User: A proline near the tip of the C-terminal tail sits in the middle of the site on this MoaD/ThiS family protein from a Thermoprotei archaeon.

The target is: MIVNDSSMRLYVRFYARIKEEMGREAVNLNVKGSAMNIIDLLRILSKDKKMRKGTLIDYYLQGKLLIAVNEEIIRRNEEGKLILKDGDIIDIMPLPSGG

The starting nanobody is: QVQLVESGGGLVQAGASLRLSCAASGSISSSSILYMGWYRQAPGKQRELVAAINTVFSTINYADSVKGRFTISRDRAKNMVYLQMNSLKPEDTAVYYCNFELIYSAGGPDSWGQGTQVTVSS

Modelled complex:
């Protein structure tokens, strides 16, 4: 008898100073198939030992991130509501500089 | 090396319209640009973002003070950026600058052109 684990494959891309702070351009994640939103993803990425600890969640808390799922920008109050699905592509970049 | 040249400023009465243009001299690939933006600096104040185009998703951000009155646009073929300013107020008086943030840059814009003066009389 083979027990299949549900898993969700996510492809996350980083841009500009977010890429520099994370130390990589992109990451492929396999996560369990339970409901997971954008905030959950950010927490996982912020604790990944292959990336610089804490920087991504700090940018999020400061309101300095623009996040898209499958090329659709996620509005500020909707990150906790969107449930990610297998094969989703997430883009994470800084908001424009204030000058 | 790329230089940005702003034009289209002037002296106008409150309620008038102006259209600013931004031209890049030199060679820059549009694929290397993350944001194309307009900024302004009033005397004695810090430079602030007015409007920006995100080139990855083609979305636009505006400062709250200009929403509904200003429109940023670009001509992709010519790498030109424009700012249409309607219903101008004396508070819009400033030197206006354009600048680009690059996809590979660690920070925001760090070199600026001369800008173009916009003066709005009451």
């Amino acid at each position: 008898m083979i027990v299949n684990d549900s898993s969700m494959r996510l492809y996350v891309r980083f841009y500009a100073r977010i890429k520099e702070e994370m130390g990589r351009e992109a990451v492929n994640l396999n996560v369990k198939g339970s409901a997971m939103n954008i905030i959950d993803l950010l927490r996982i990425l912020s604790k990944d030992k292959k990336m610089r600890k804490g920087t991504l969640i700090d940018y999020y808390l400061q309101g300095k991130l623009l996040i898209a799922v499958n090329e659709e920008i996620i509005r500020r109050n909707e990150e906790g509501k969107l449930i990610l699905k297998d094969g989703d592509i997430i883009d994470i970049m800084p908001l424009p500089s204030g000058g | 090396q790329v230089q940005l040249v702003e034009s289209g400023g002037g002296l106008v009465q409150a309620g008038a319209s102006l259209r600013l243009s931004c031209a890049a001299s030199g060679s820059i690939s549009s694929s290397s640009i993350l944001y194309m933006g307009w900024y302004r600096q009033a005397p004695g104040k810090q430079r602030e973002l007015v409007a920006a185009i995100n080139t990855v998703f083609s979305t636009i951000n505006y400062a709250d003070s200009v929403k509904g009155r200003f429109t940023i646009s670009r001509d992709r073929a010519k790498n030109m950026v424009y700012l249409q300013m309607n219903s101008l107020k004396p508070e819009d008086t400033a030197v206006y600058y354009c600048n680009f943030e690059l996809i590979y840059s660690a920070g925001g814009p760090d070199s600026w052109g001369q800008g173009t003066q916009v003066t709005v009389s009451s």

How do they meet?

Expert: That proline, target Pro96, lies against nanobody Tyr35, Leu49, Ala52 and Asn61. CDR2 also covers a largely hydrophobic patch, while CDR3 reaches toward a charged helix. Numbering is sequential along each chain, not an antibody scheme. All structures and binding effects here are computed, and none is measured.

User: What do Tyr35Leu, Ile103Met and Gly108Tyr do to the nanobody?

Expert: They are predicted to be severely damaging, leaving no reliable pose. Tyr35 in CDR1 normally hydrogen-bonds to the backbone of target Pro94 and packs against Leu95 and Pro96. Leucine lacks its ring and hydroxyl, but either CDR3 substitution could also be responsible.

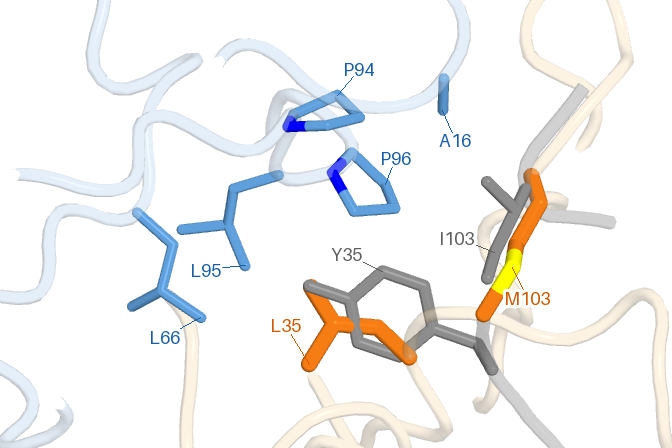
Tyr35Leu and Ile103Met near target Ala16 and Pro94 to Pro96, with old side chains gray, new ones orange and target residues blue. These views use one predicted model apiece and draw its polar contacts as dashes; the text counts only contacts that most of the models share.

User: What about Val56Trp, Ala106Tyr and Gly107Gln?

Expert: The modelled interaction gets far weaker, and the placement becomes uncertain. Val56 in CDR2 rests on target Met93, while the two CDR3 residues graze target Arg17. All three grow, so crowding is plausible.

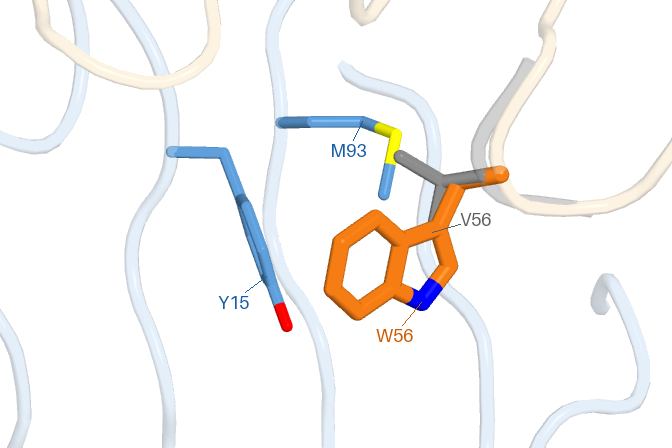
Val56Trp with target Tyr15 and Met93.

User: And Ala106Ser?

Expert: It is predicted to be tolerated, with no real change. Serine still brushes target Arg17 and now also Glu20, apparently too lightly to matter. The starting design remains the incumbent, the best so far.

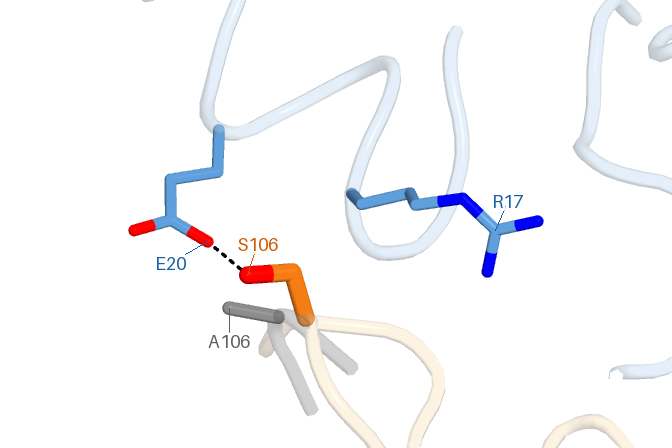
Ala106Ser with target Arg17 and Glu20.

User: How do Phe57Leu, Ser105Arg and Ala106Ser fare together?

Expert: The modelled interaction gets stronger, and this mutant becomes the incumbent. Leu57 in CDR2 keeps phenylalanine's contacts with target Ala68, Glu71, Ile73 and Met93, giving up Leu66 and Asp91. Arg105 lightly touches target Glu20, and nanobody Leu34 gains target Tyr15 and Met93. Ser106 does little alone, which points toward the other two without separating them.

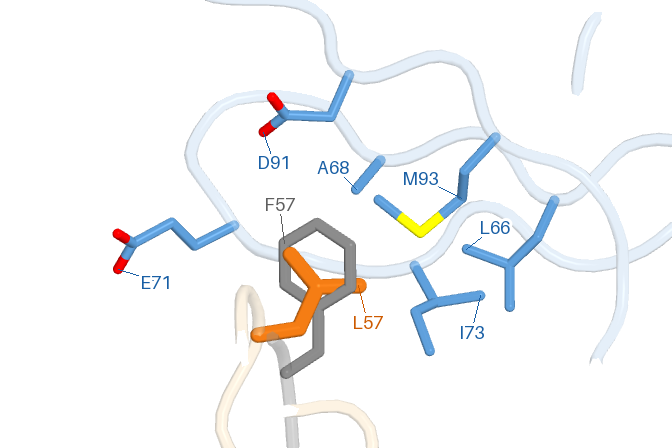
Phe57Leu with target Leu66, Ala68, Ile73 and Met93.

User: What does Ser106Leu do?

Expert: It is predicted to be damaging. Leucine packs against target Glu20, which serine only grazes, but nanobody Leu34 loses target Tyr15. A bulky hydrocarbon probably suits this charged helix poorly.

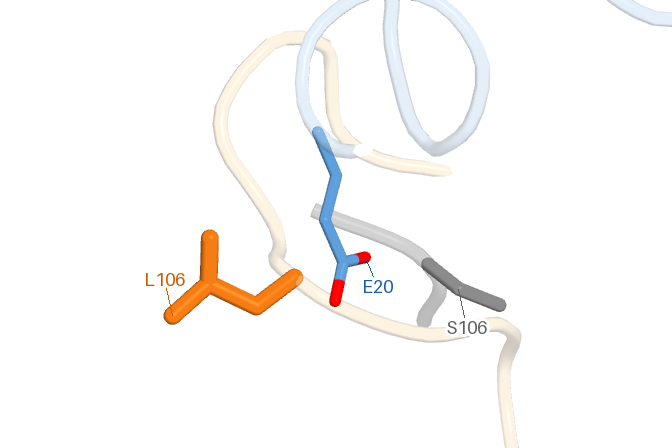
Ser106Leu with target Glu20, the old binder laid onto the new pose.

User: And Leu34Trp with Asn54Met?

Expert: Predicted binding drops sharply, and no convincing complex emerges. Leu34 in CDR1 fits against target Tyr15, Met93 and Pro94, where tryptophan may be too large. Asn54 in CDR2 hardly reaches Met93, but its replacement could contribute.

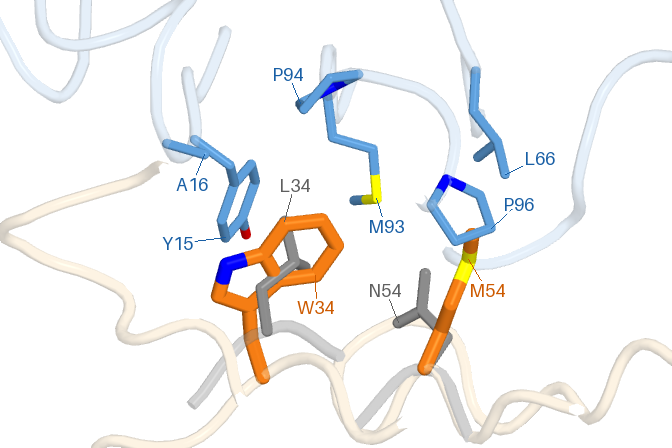
Leu34Trp and Asn54Met near target Tyr15, Met93 and Pro94, laid onto the earlier pose.

User: What happens with Tyr104Ile and Arg105Met?

Expert: The modelled interaction gets weaker. In CDR3, Ile104 only grazes target Lys19, where tyrosine packs, and Met105 keeps arginine's faint contacts without its charge. Nanobody Leu34 and Ile103 both lose target Tyr15, which may explain some of the cost.

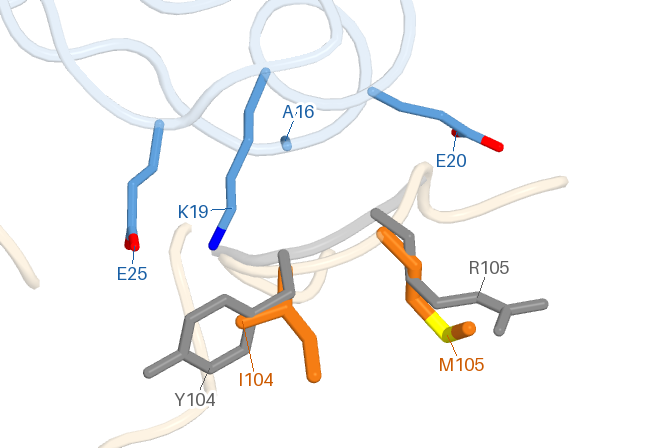
Tyr104Ile and Arg105Met near target Ala16, Lys19 and Glu20.

User: What about going back with Ser106Ala?

Expert: The prediction is essentially unchanged, so the incumbent keeps serine. Alanine settles against target Arg17 in place of serine's light contacts, suggesting that the hydroxyl is dispensable.

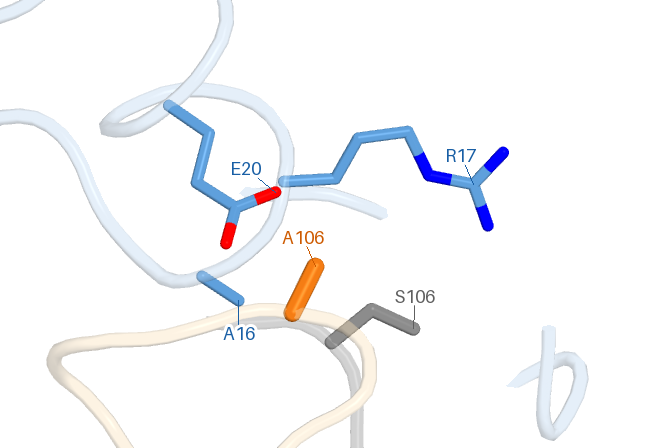
Ser106Ala with target Ala16, Arg17 and Glu20.

User: And Ala52Gly, Asn54Thr and Ser106Arg?

Expert: This mutant is predicted to be very damaging and has no dependable pose. Glycine removes the CDR2 methyl group that meets target Pro96, and Arg106 brings bulk and positive charge toward target Arg17. Either could hurt, as could Thr54.

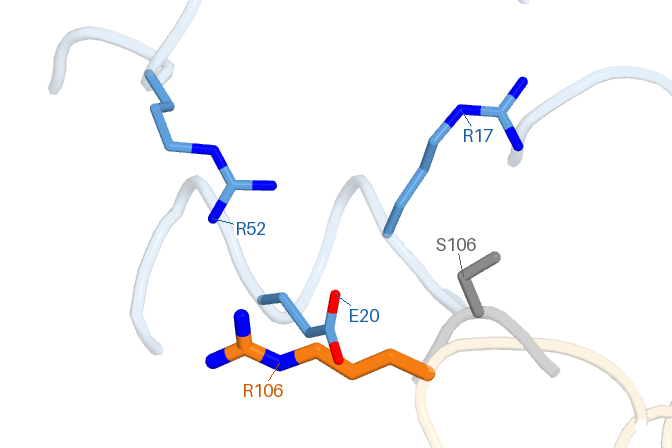
Ser106Arg near target Arg17, Glu20 and Arg52, laid onto the earlier pose.

User: How does Ser106Met fare?

Expert: It weakens the modelled interaction. Methionine loses serine's light hold on the target. Nanobody Arg105 gains a salt bridge to target Glu20 but also presses against the like-charged Arg17, which may offset that gain.

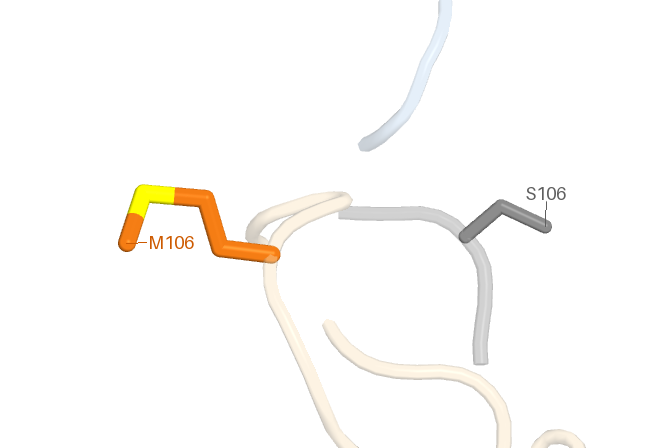
Ser106Met, the old binder laid onto the new pose, with no target residue close enough to draw.

User: What about Tyr35Ser, Ala52Leu and Leu57Glu?

Expert: The predicted damage is large, and the complex cannot be placed with confidence. Tyr35 and Ala52 both meet target Pro96, and one shrinks while the other grows. Glu57 puts a charge on a hydrophobic patch beside the acidic target Glu71. Any of these could be the cause.

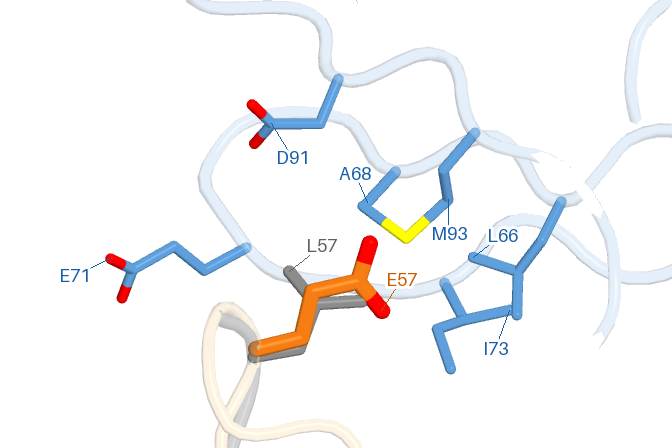
Leu57Glu near target Ala68, Glu71, Ile73 and Met93, laid onto the earlier pose.

User: And Leu34Arg with Tyr104Arg?

Expert: The modelled interaction gets much weaker, with no trustworthy arrangement. Arg34 would put a charge among target Tyr15, Met93 and Pro94, and Arg104 might repel target Lys19. Their effects cannot be separated.

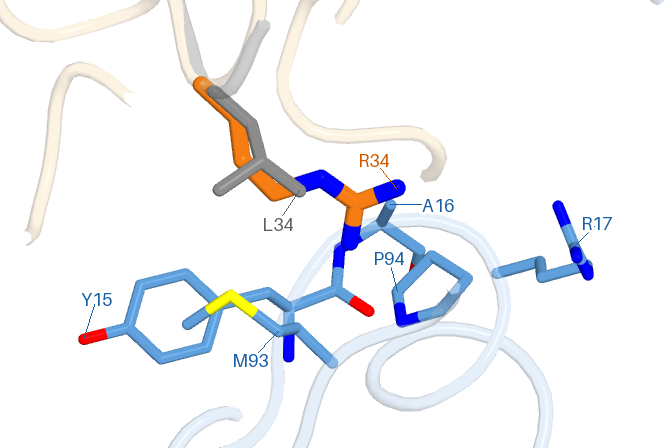
Leu34Arg near target Tyr15, Met93 and Pro94, laid onto the earlier pose.

User: What does Asn61Phe do?

Expert: It is predicted to be advantageous and joins the incumbent. In the preceding design, this CDR2 asparagine only skims target Pro96, whereas phenylalanine packs against Leu66, Leu95 and Pro96. Nanobody Leu57 also gains target Leu66. The ring probably covers hydrophobic surface that the short amide leaves open.

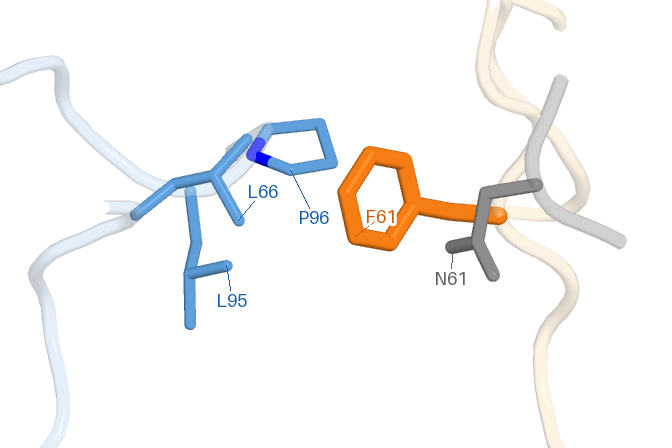
Asn61Phe with target Leu66, Leu95 and Pro96.

User: And Leu34Ala?

Expert: It is predicted to be severely damaging, and the pose is no longer credible. A methyl group presumably cannot span target Tyr15, Met93 and Pro94 as leucine does. Since nothing else changes, this marks Leu34 as an anchor.

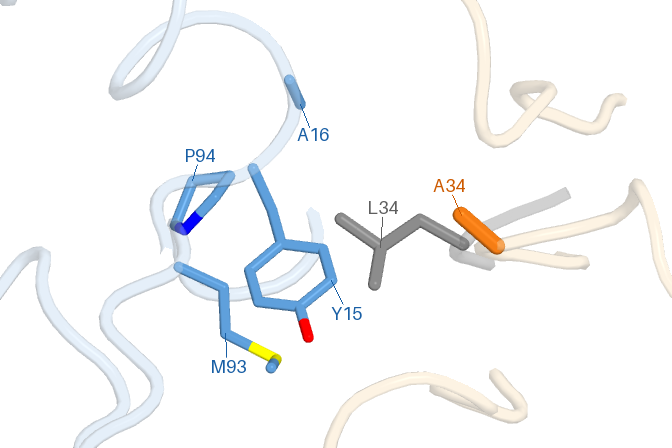
Leu34Ala near target Tyr15, Met93 and Pro94, laid onto the earlier pose.

User: What about Tyr104His and Gly108Leu?

Expert: Together they strengthen the modelled interaction, and both enter the incumbent. His104 grazes target Lys19, as tyrosine does by now, and also Glu20. Leu108 packs against target Ser97, where glycine has no steady contact, and nanobody Glu101 gains packing there too. This may outweigh losses elsewhere, including Leu34's contact with target Met93, though neither substitution is isolated.

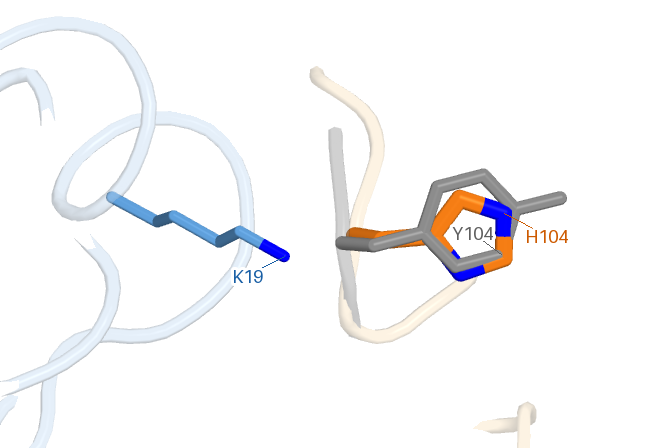
Tyr104His with target Lys19.

User: How do Val56Phe, Leu57Tyr and Ile103Leu fare?

Expert: They are predicted to be damaging. Phe56 loses valine's packing on target Tyr15 and Met93. Tyr57 hydrogen-bonds to target Asp91 but gives up Leu66, while Leu103 keeps isoleucine's contacts. Nanobody Thr59 also loses target Ile73, so the larger rings may fit CDR2 less snugly.

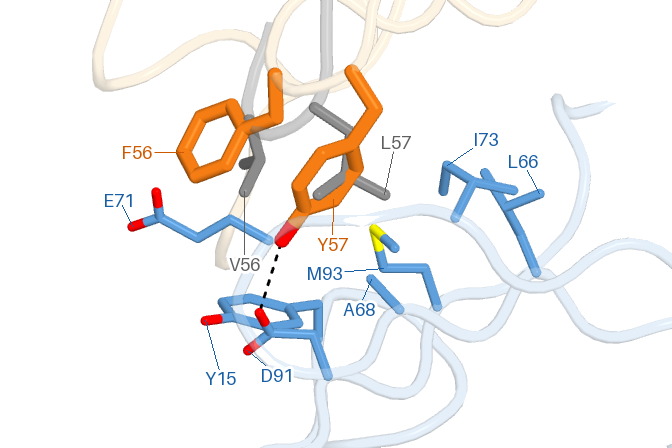
Val56Phe and Leu57Tyr near target Tyr15, Leu66, Asp91 and Met93.

User: And Phe61Leu with Arg105Lys?

Expert: The modelled interaction gets weaker, so the incumbent stays. Leu61 touches target Leu66 and Pro96 but loses Leu95, and Lys105 no longer brushes target Arg17. Losing the ring is a plausible cause, though lysine may share the blame.

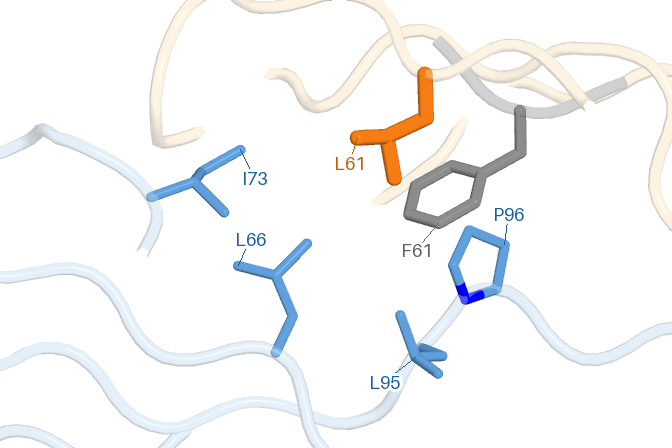
Phe61Leu with target Leu66, Leu95 and Pro96.

User: Which design is best overall?

Expert: The one carrying Phe57Leu, Asn61Phe, Tyr104His, Ser105Arg, Ala106Ser and Gly108Leu. Its predicted binding is far better than the starting design's, with moderate confidence in the interface.

Its sequence is: QVQLVESGGGLVQAGASLRLSCAASGSISSSSILYMGWYRQAPGKQRELVAAINTVLSTIFYADSVKGRFTISRDRAKNMVYLQMNSLKPEDTAVYYCNFELIHRSGLPDSWGQGTQVTVSS

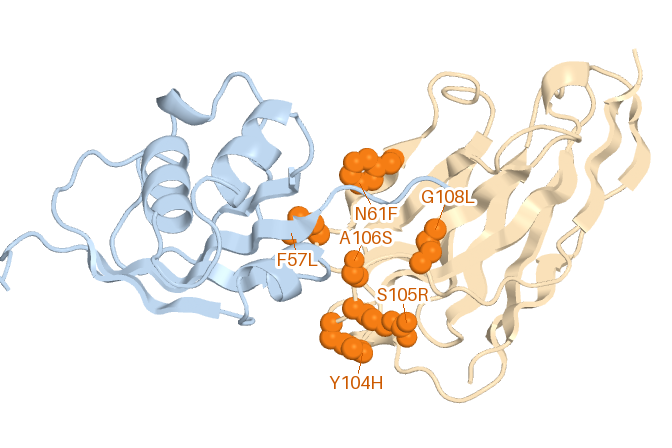
The final complex, with the target pale blue, the binder pale orange and side chains that differ from the start as orange spheres.

User: What does this target want from a binder?

Expert: The predictions favor close hydrophobic packing around the target's tail. The clearest evidence is for leucine at nanobody position 34, against target Tyr15 and Pro94, and phenylalanine at 61, over target Leu95 and Pro96. Tyr35 and Ala52 also meet Pro96, while Val56 and Leu57 cover the patch around target Met93, though these positions change only in combinations.

In CDR3, the best model keeps Glu101 hydrogen-bonded to target Ser97, Leu108 packed on that serine, and the backbone of Ile103 paired with target Ala16. Facing the charged helix, His104 and Arg105 are compatible, and position 106 does best with serine or alanine.

The predictions argue against shrinking Leu34 or putting long side chains at 106. More tentatively, they disfavor replacing Tyr35, placing large rings at 34 or 56, and bringing charges onto the hydrophobic patch.